The target is a MoaD/ThiS family protein from Methanocella.

Target sequence: MAVCVDIVGYARSLFDRPRYSFEARRGFTLKGLMEELSKLARPDFRKRIYDAATGKMNEHIAVFINSREARSLRGLDTELKDGDVVTILPPMAGG

Starting antibody Fv, numbered sequentially along the heavy (H:) and light (L:) chains: VH: EVHLLESGGNLVQPGGSLRLSCAASGFTDPLFIMSWVRQAPGKGLEWVSGVLVPNGKTDYADAVKGRFTITRDNSKNTLYLQMNSLRAEDTAIYYCAKMDILNFPLAFTSWGQGTLVTVSS VL: DIQMTQSPSSLSASVGDRVTITCQASQDILDDVAWYQQKPGKAPELRIYDASTLHTGVPSRFSGSGSGTDFTFTISSLQPEDIATYYCQQSFESPFTFGPGTKVDIK

Computed backbone of the complex, before any changes:
């Protein structure tokens, strides 16, 4: 069983695949997932999505764990479980 | 089956205001974009505005920024477009459209039949 | 904003003909293109998404291809019910812009 990641919209330009799977280990968090994704991504991931060196997400990126936005949970500290689907999409930037 | 029904289209004078509604039903998706797409008579499709559900983030085409406001009533599953400072070039059929994310990445899979807005003196 | 262009603006063909419509994006948008069919007096309907994936229930005579900036929509054997205007649309980033459309008629 695994954690699945769906990458949508312009964020897909940073990856070779629209989907990835990772082993759901005990203590595996969204932060850990973002660090794993940073290893697979093209260089712009750091600037556009997540900077592993500072531990900071781009504030315009929306991340959903199943149907709930990660910010409404524990953010990057949210623990991921078998069967979780994480969706990474750029929010609509407008205003 | 997804059903989208627009209402509120009318004849208005330049500088006037109008509020469009879109009643939505037939889906339980937790993550999607609701949009307004317009089509002037004899012209092509133009994306006007959208709102990401559930976080409420919005975006607008440059032509309508500052004049139009998109909102959604989650309890009624109803989308609105408040149109202020209307101009002749806003004359169009306005479609409500649902852009899927999870199963049909960023594609408009469902459309209403549209409501006509005419702006003329 | 990403601009989308289409060619031709209109065409006429016979029943059974192969019809090809092209669409160009002003920047690399990967495969983030959808194609819509709009019959006169009707709302648009999705035919293709992700450049080449056929939407549920769409006849197999419709197909799409391309990636990057250049995209193609094909009707392998034109039928009378295919009389419509066809639009490409980029789904890469908002504003989600449409091409100007291609009107398809029967001779």
């Amino acid at each position: 069983m695994a954690v699945c990641v769906d990458i949508v919209g312009y964020a897909r330009s940073l990856f070779d695949r629209p989907r990835y799977s990772f082993e759901a280990r005990r203590g595996f968090t969204l932060k850990g997932l973002m660090e794993e994704l940073s290893k697979l991504a093209r260089p712009d991931f750091r600037k556009r999505i997540y900077d592993a060196a500072t531990g900071k997400m781009n504030e315009h990126i929306a991340v959903f764990i199943n149907s709930r936005e990660a910010r409404s949970l524990r953010g990057l500290d949210t623990e991921l479980k078998d069967g979780d689907v994480v969706t990474i999409l750029p929010p609509m930037a407008g205003g | 089956e997804v059903h989208l029904l627009e209402s509120g289209g009318n004849l208005v004078q330049p500088g006037g205001s109008l509020r469009l509604s879109c009643a939505a039903s037939g889906f339980t998706d937790p993550l999607f974009i609701m949009s307004w797409v317009r089509q002037a008579p004899g012209k092509g499709l133009e994306w006007v505005s959208g709102v990401l559900v559930p976080n409420g983030k919005t975006d607008y085409a440059d032509a309508v920024k500052g004049r139009f406001t998109i909102t959604r009533d989650n309890s009624k599953n109803t989308l609105y477009l408040q149109m202020n400072s209307l101009r002749a070039e806003d004359t169009a059929i306005y479609y409500c459209a649902k852009m899927d994310i999870l199963n049909f990445p960023l594609a408009f899979t469902s459309w209403g039949q549209g409501t006509l807005v005419t702006v003329s003196s | 904003d990403i601009q989308m262009t289409q060619s031709p603006s209109s065409l006429s063909a016979s029943v059974g003909d192969r019809v090809t419509i092209t669409c160009q994006a002003s920047q690399d948008i990967l495969d983030d293109v959808a194609w819509y069919q709009q019959k006169p007096g009707k709302a648009p309907e999705l035919r293709i998404y992700d450049a080449s994936t056929l939407h549920t229930g769409v006849p197999s005579r419709f197909s799409g291809s391309g990636s990057g900036t250049d995209f193609t929509f094909t009707i392998s054997s034109l039928q009378p019910e295919d009389i419509a205007t066809y639009y490409c649309q980029q789904s890469f980033e908002s504003p989600f812009t449409f091409g100007p459309g291609t009107k398809v008629d029967i001779k």

All structures and binding effects here are predicted by computation rather than measured in a laboratory.

Round 1 makes two changes in CDR-H3, H:L102P/H:L106W. H:L102 grazes the target's T87, and H:L106 rests on its V8 (target residues carry no prefix). Here's the takeaway: predicted binding holds steady, and the starting design stays. Proline only skims D6 and T87, while tryptophan still lies on V8, so the added bulk seems to buy little.

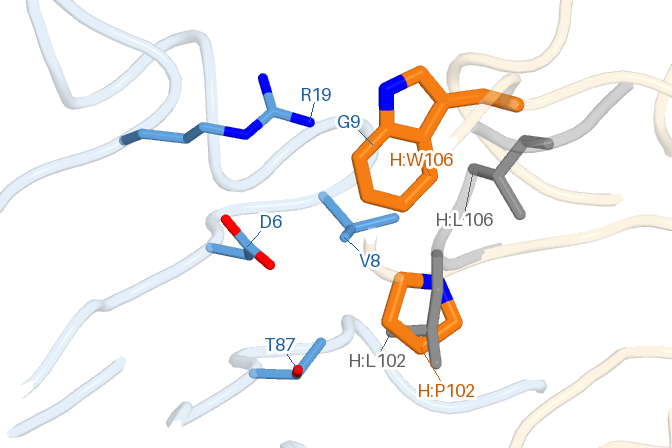
H:L102P/H:L106W near D6, V8 and T87, with old side chains gray, new ones orange and target residues blue. Throughout, dashed lines are the polar contacts of just the one model drawn; a bond that most other predictions lack is treated as absent in the text.

Round 2 tries H:P30L/H:L102I, replacing a CDR-H1 proline that lies against S67 and the leucine beside T87. Applied to this binder, the pair yields a tighter predicted binder and becomes the best design so far. H:L30 keeps the S67 contact, H:I102 brushes D6 and T87, and H:L31 leaves L89. These contacts do not explain the gain, though removing proline may relax the loop.

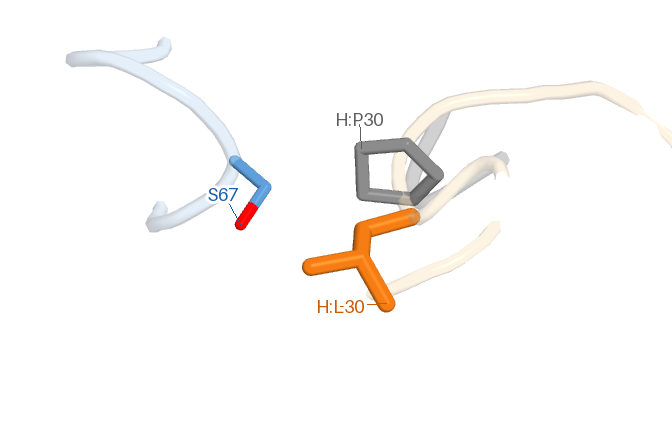
H:P30L beside S67.

Round 3 changes CDR-H2 with H:G50A/H:L52W. H:G50 lightly touches M92, and H:L52 packs against F64, L89 and M92. The thing to know about this pair is that it greatly weakens the predicted interaction, so it is dropped. No reliable bound arrangement emerges. Both changes add bulk near M92, making crowding a plausible cause.

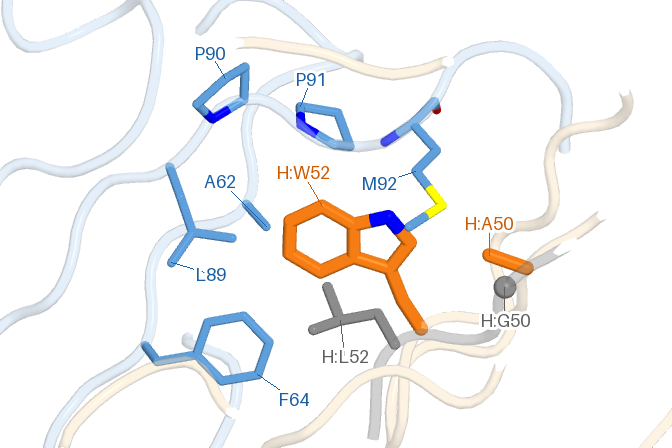
H:G50A/H:L52W near F64, L89 and M92.

Round 4 tests H:D59L/L:F92I. H:D59 in CDR-H2 contacts M92, while L:F92 in CDR-L3 covers G9 and Y10 and forms a backbone hydrogen bond with Y10. The mutant's predicted binding is diminished, and it is set aside. Both replacements still pack on the same partners, but the Y10 hydrogen bond goes, as do the contacts of H:I33 with M92 and H:L106 with V8. A new salt bridge to R12 and a backbone bond to M92 apparently cannot compensate.

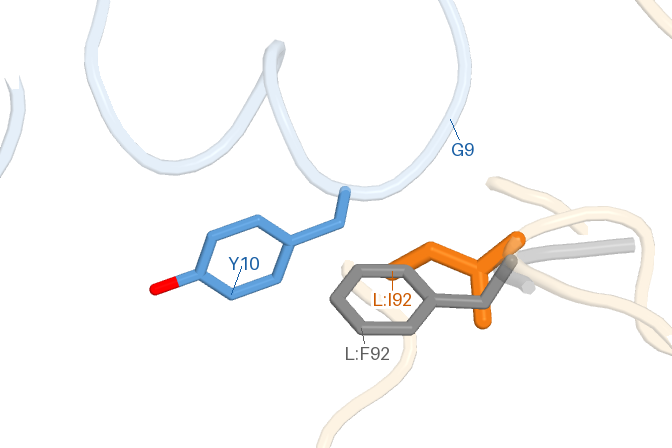
L:F92I beside G9 and Y10.

Round 5 introduces H:L31A/L:D32N. H:L31 in CDR-H1 sits on the strand residues F64 and T87, and L:D32 in CDR-L1 forms a salt bridge with R12. Here the takeaway is that predicted binding deteriorates, and neither change is kept. Alanine reaches F64 but not T87. Asparagine touches G9, while L:D50 takes over the pairing with R12. Since that charge still has a partner, lost leucine packing may be the greater cost.

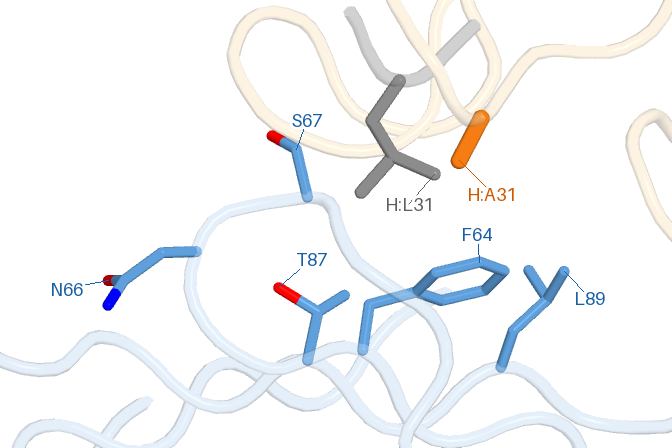
H:L31A near F64, T87 and L89.

Round 6 combines L:D32L/L:S94G, replacing the aspartate paired with R12 and a CDR-L3 serine that just reaches M92. The pair yields a tighter binder in the model and is carried forward. L:L32 packs against G9 and R12, and L:G94 makes a backbone hydrogen bond with the target's own G94. Framework residue H:W47 gains A93, and L:E93 gains Y10, although L:F92 leaves G9. Glycine may let the target's tail settle closer, and the L:D32 salt bridge appears dispensable.

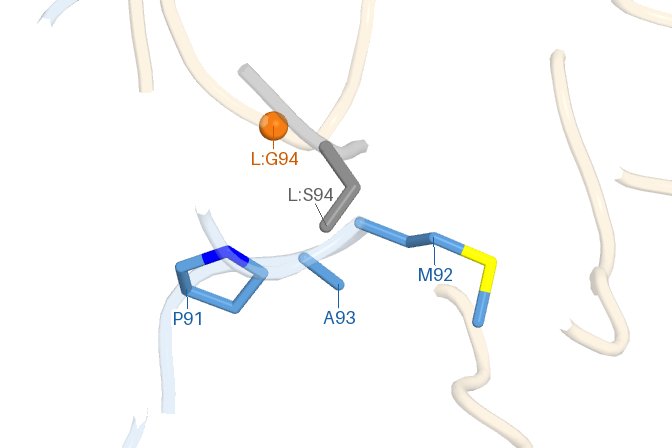
L:S94G beside P91, M92 and A93.

Round 7 returns to CDR-H3 with H:I102L/H:N103R. H:I102 skims D6 and T87, and H:N103 has no lasting target contact. The thing to know is that the pair leaves the predicted interaction essentially alone, so it is not adopted. Leucine packs more fully on D6 and T87, but H:L106 loses V8, perhaps an even trade. The arginine finds no steady partner.

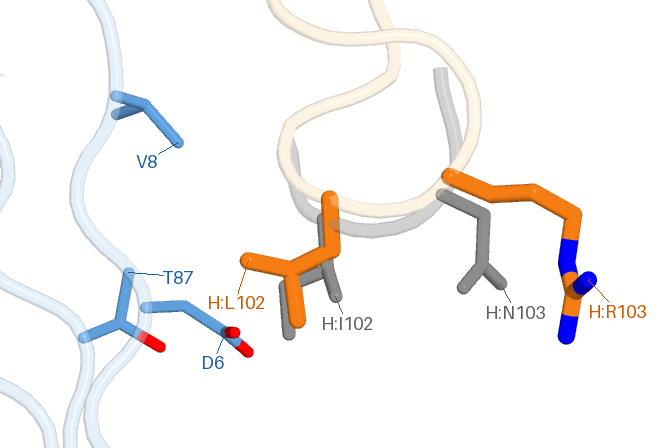
H:I102L/H:N103R near D6, V8 and T87.

Round 8 tries H:L30I/H:I102L, at the residues that rest on S67 and brush D6 and T87. Predicted target binding is diminished in this mutant, and the best design so far stands. H:I30 still meets S67, and H:L102 packs on T87, so the contacts offer little explanation. Because H:I102L was part of a neutral pair in round 7, suspicion falls on H:I30, whose branch near the backbone may suit the loop poorly.

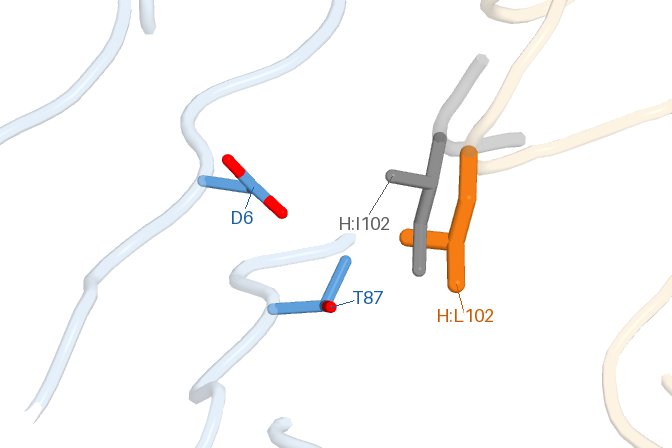
H:I102L beside D6 and T87.

Round 9 makes H:I33L/L:L30H. H:I33 in CDR-H1 packs on M92, and L:L30 in CDR-L1 lies across the helix residues R12 and S13. The takeaway is that predicted binding deteriorates sharply, and both changes are discarded. Histidine keeps both helix contacts, but H:L33 has no steady hold on the target. H:L106 moves onto M92 and L:D50 pairs with R12, while L:F92 loses S13 and L:E93 loses Y10. Isoleucine's particular shape may matter beside M92.

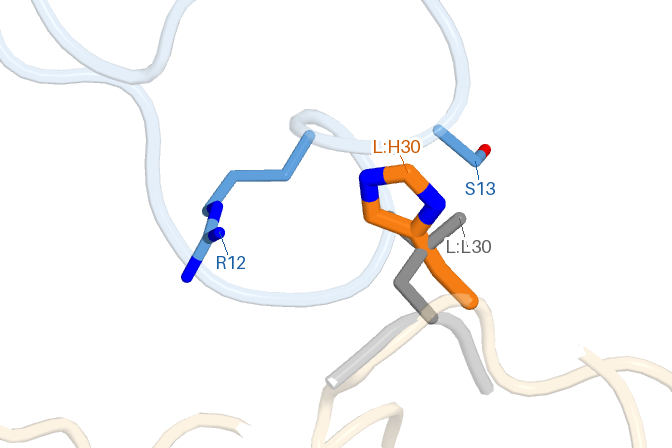
L:L30H beside R12 and S13.

Round 10 tests H:L30N/L:L30K, replacing the leucine on S67 and the leucine on R12 and S13. The result is a binder predicted to be about equivalent to the best design so far, which is retained. Both new residues keep those contacts, and lysine adds a hydrogen bond to the backbone of R12. These sites seem to accept polar side chains, with lysine's long carbon chain perhaps standing in for leucine.

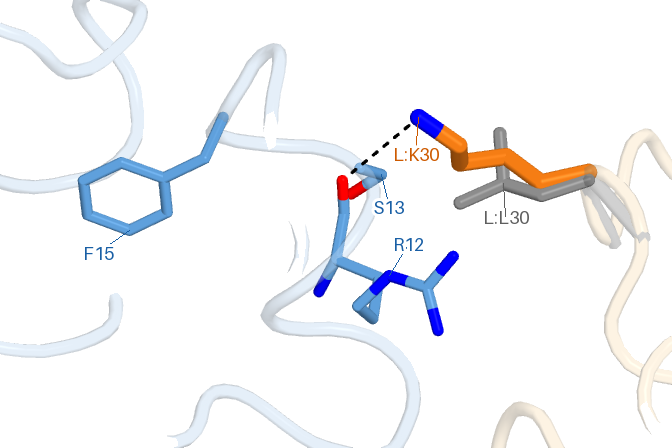
L:L30K near R12, S13 and F15.

Round 11 introduces H:L52P/H:A107S. H:L52 now rests on F64 and L89, while H:A107 in CDR-H3 has no stable target contact. The thing to know about these changes is that they strengthen the predicted interaction, and both are kept. Proline packs on F64 and M92, H:I33 gains L89, and H:W47 gains M92. H:L30 gives up S67, and H:P54 and H:N55 leave F64. Serine makes no steady contact, so the compact proline may be what lets this hydrophobic patch repack, though it is not tested alone.

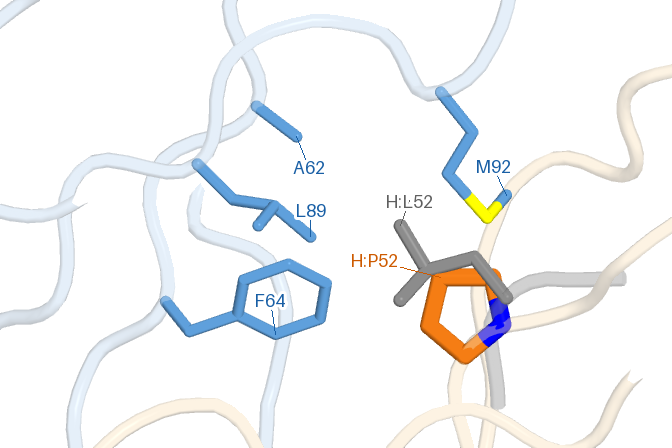
H:L52P among F64, L89 and M92.

Round 12 pairs H:L31D/L:F92V. The leucine covers F64 and T87, and the phenylalanine packs on Y10 and S13 while hydrogen bonding to the Y10 backbone. The mutant's predicted binding is greatly diminished, and it is rejected. Aspartate leaves its patch and only grazes N66 and S67. Valine keeps Y10 and the hydrogen bond but loses S13, and neighboring contacts with D6, V8 and Y10 vanish. Placing a charge beside F64 and shrinking an aromatic side chain probably both cost packing.

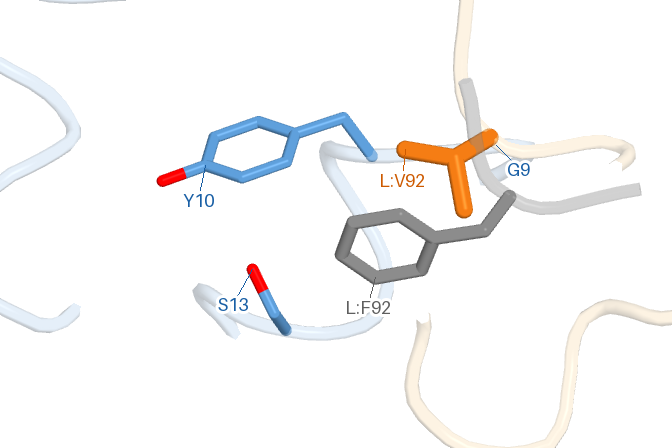
L:F92V near G9, Y10 and S13.

Round 13 tries H:L106F/L:G94P. H:L106 touches V8, and L:G94 bonds backbone to backbone with the target's G94. Here's the takeaway: modelled binding falls steeply, so neither is adopted. Phenylalanine spreads over V8, G9 and P90, and proline touches M92. However, the backbone bond disappears, H:W47 loses M92 and A93, and H:I33 loses L89. Proline is rigid and lacks an amide hydrogen, so it may displace the tail.

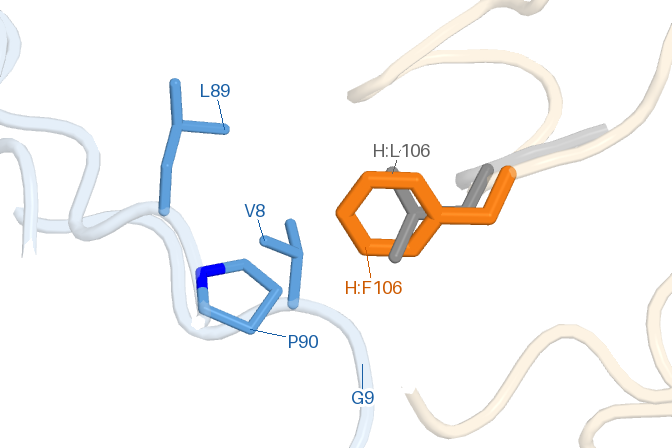
H:L106F near V8, G9 and P90.

Round 14 makes H:D59Y/L:G94R. H:D59 now packs on M92 and A93 and hydrogen bonds to their backbone, while L:G94 holds the target's G94. These changes yield a far looser predicted binder and are dropped. Tyrosine keeps only the M92 packing. Arginine touches M92 and bonds to the backbone of P90 and A93, but H:P52 loses M92, and L:E93 loses both Y10 and a salt bridge with R48. Two large side chains probably disturb the close fit around the tail.

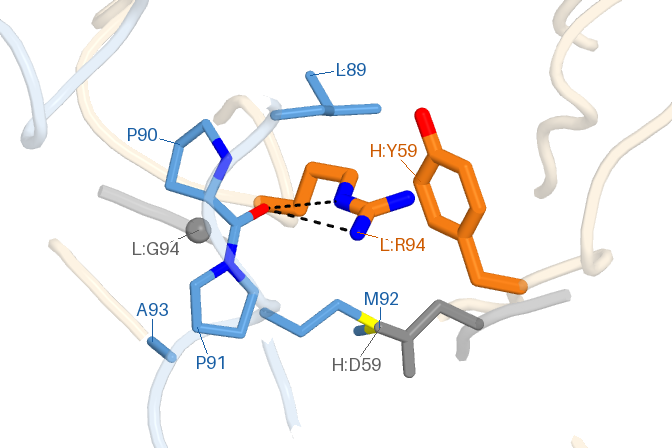
H:D59Y/L:G94R near P90, M92 and A93.

Round 15 tests H:I102T/L:G94S, replacing the isoleucine that now packs on D6 and the glycine bonded to the target's G94. The thing to know is that the pair greatly weakens the predicted interaction, and it is not kept. Threonine only skims D6 and T87. Serine touches M92, but the bond to G94 is gone, H:W47 again loses M92 and A93, and H:D59 loses its bond to A93. Even a small side chain at L:94 may be too much, although the threonine could share the blame.

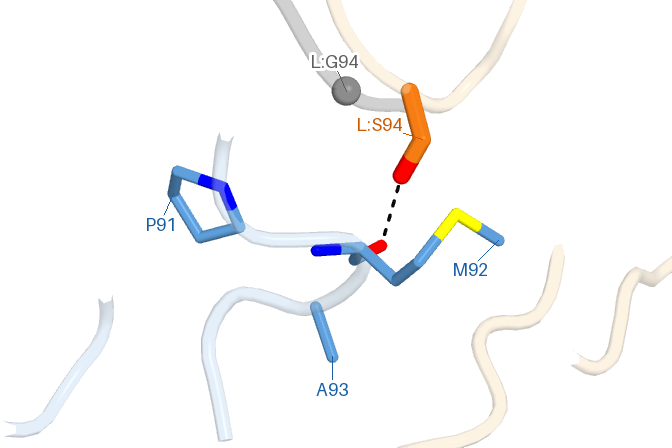
L:G94S beside P91, M92 and A93.

The best design overall comes from round 11. It carries H:P30L/H:L52P/H:L102I/H:A107S/L:D32L/L:S94G, has a confidently modelled interface, and is predicted to bind far better than the starting design.

Final sequence: VH: EVHLLESGGNLVQPGGSLRLSCAASGFTDLLFIMSWVRQAPGKGLEWVSGVPVPNGKTDYADAVKGRFTITRDNSKNTLYLQMNSLRAEDTAIYYCAKMDIINFPLSFTSWGQGTLVTVSS VL: DIQMTQSPSSLSASVGDRVTITCQASQDILDLVAWYQQKPGKAPELRIYDASTLHTGVPSRFSGSGSGTDFTFTISSLQPEDIATYYCQQSFEGPFTFGPGTKVDIK

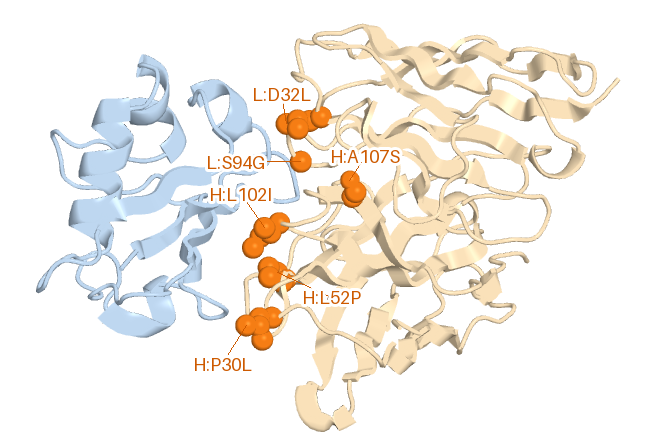
The final complex, with the target pale blue, the binder pale orange and side chains that differ from the start shown as orange spheres.

For this target, the predictions favor closely fitted hydrophobic side chains on the strand face and its neighbors: H:L31 on F64 and T87, H:I33 on L89 and M92, compact H:P52 on F64 and M92, and H:I101 and H:L106 on V8. Around the M92–G94 tail, they favor glycine at L:94 and aspartate at H:59 for backbone hydrogen bonds, with H:W47, L:P95 and L:F96 supplying packing. On the helical side, they favor aromatic L:F92 on Y10 and S13, leucine at L:32 against G9 and R12, and L:E93 paired with R48. H:30 and L:30 can accept some polar residues.

Because changes come in pairs, individual effects remain inferences. Still, the predictions argue against added bulk at H:50, H:52 and H:59, small or charged residues at H:31, leucine at H:33, smaller aliphatic residues at L:92, and replacing glycine at L:94. An extra salt bridge to R12 appears in several designs predicted to bind worse, so it seems a poor substitute for preserving the packing and backbone bonds.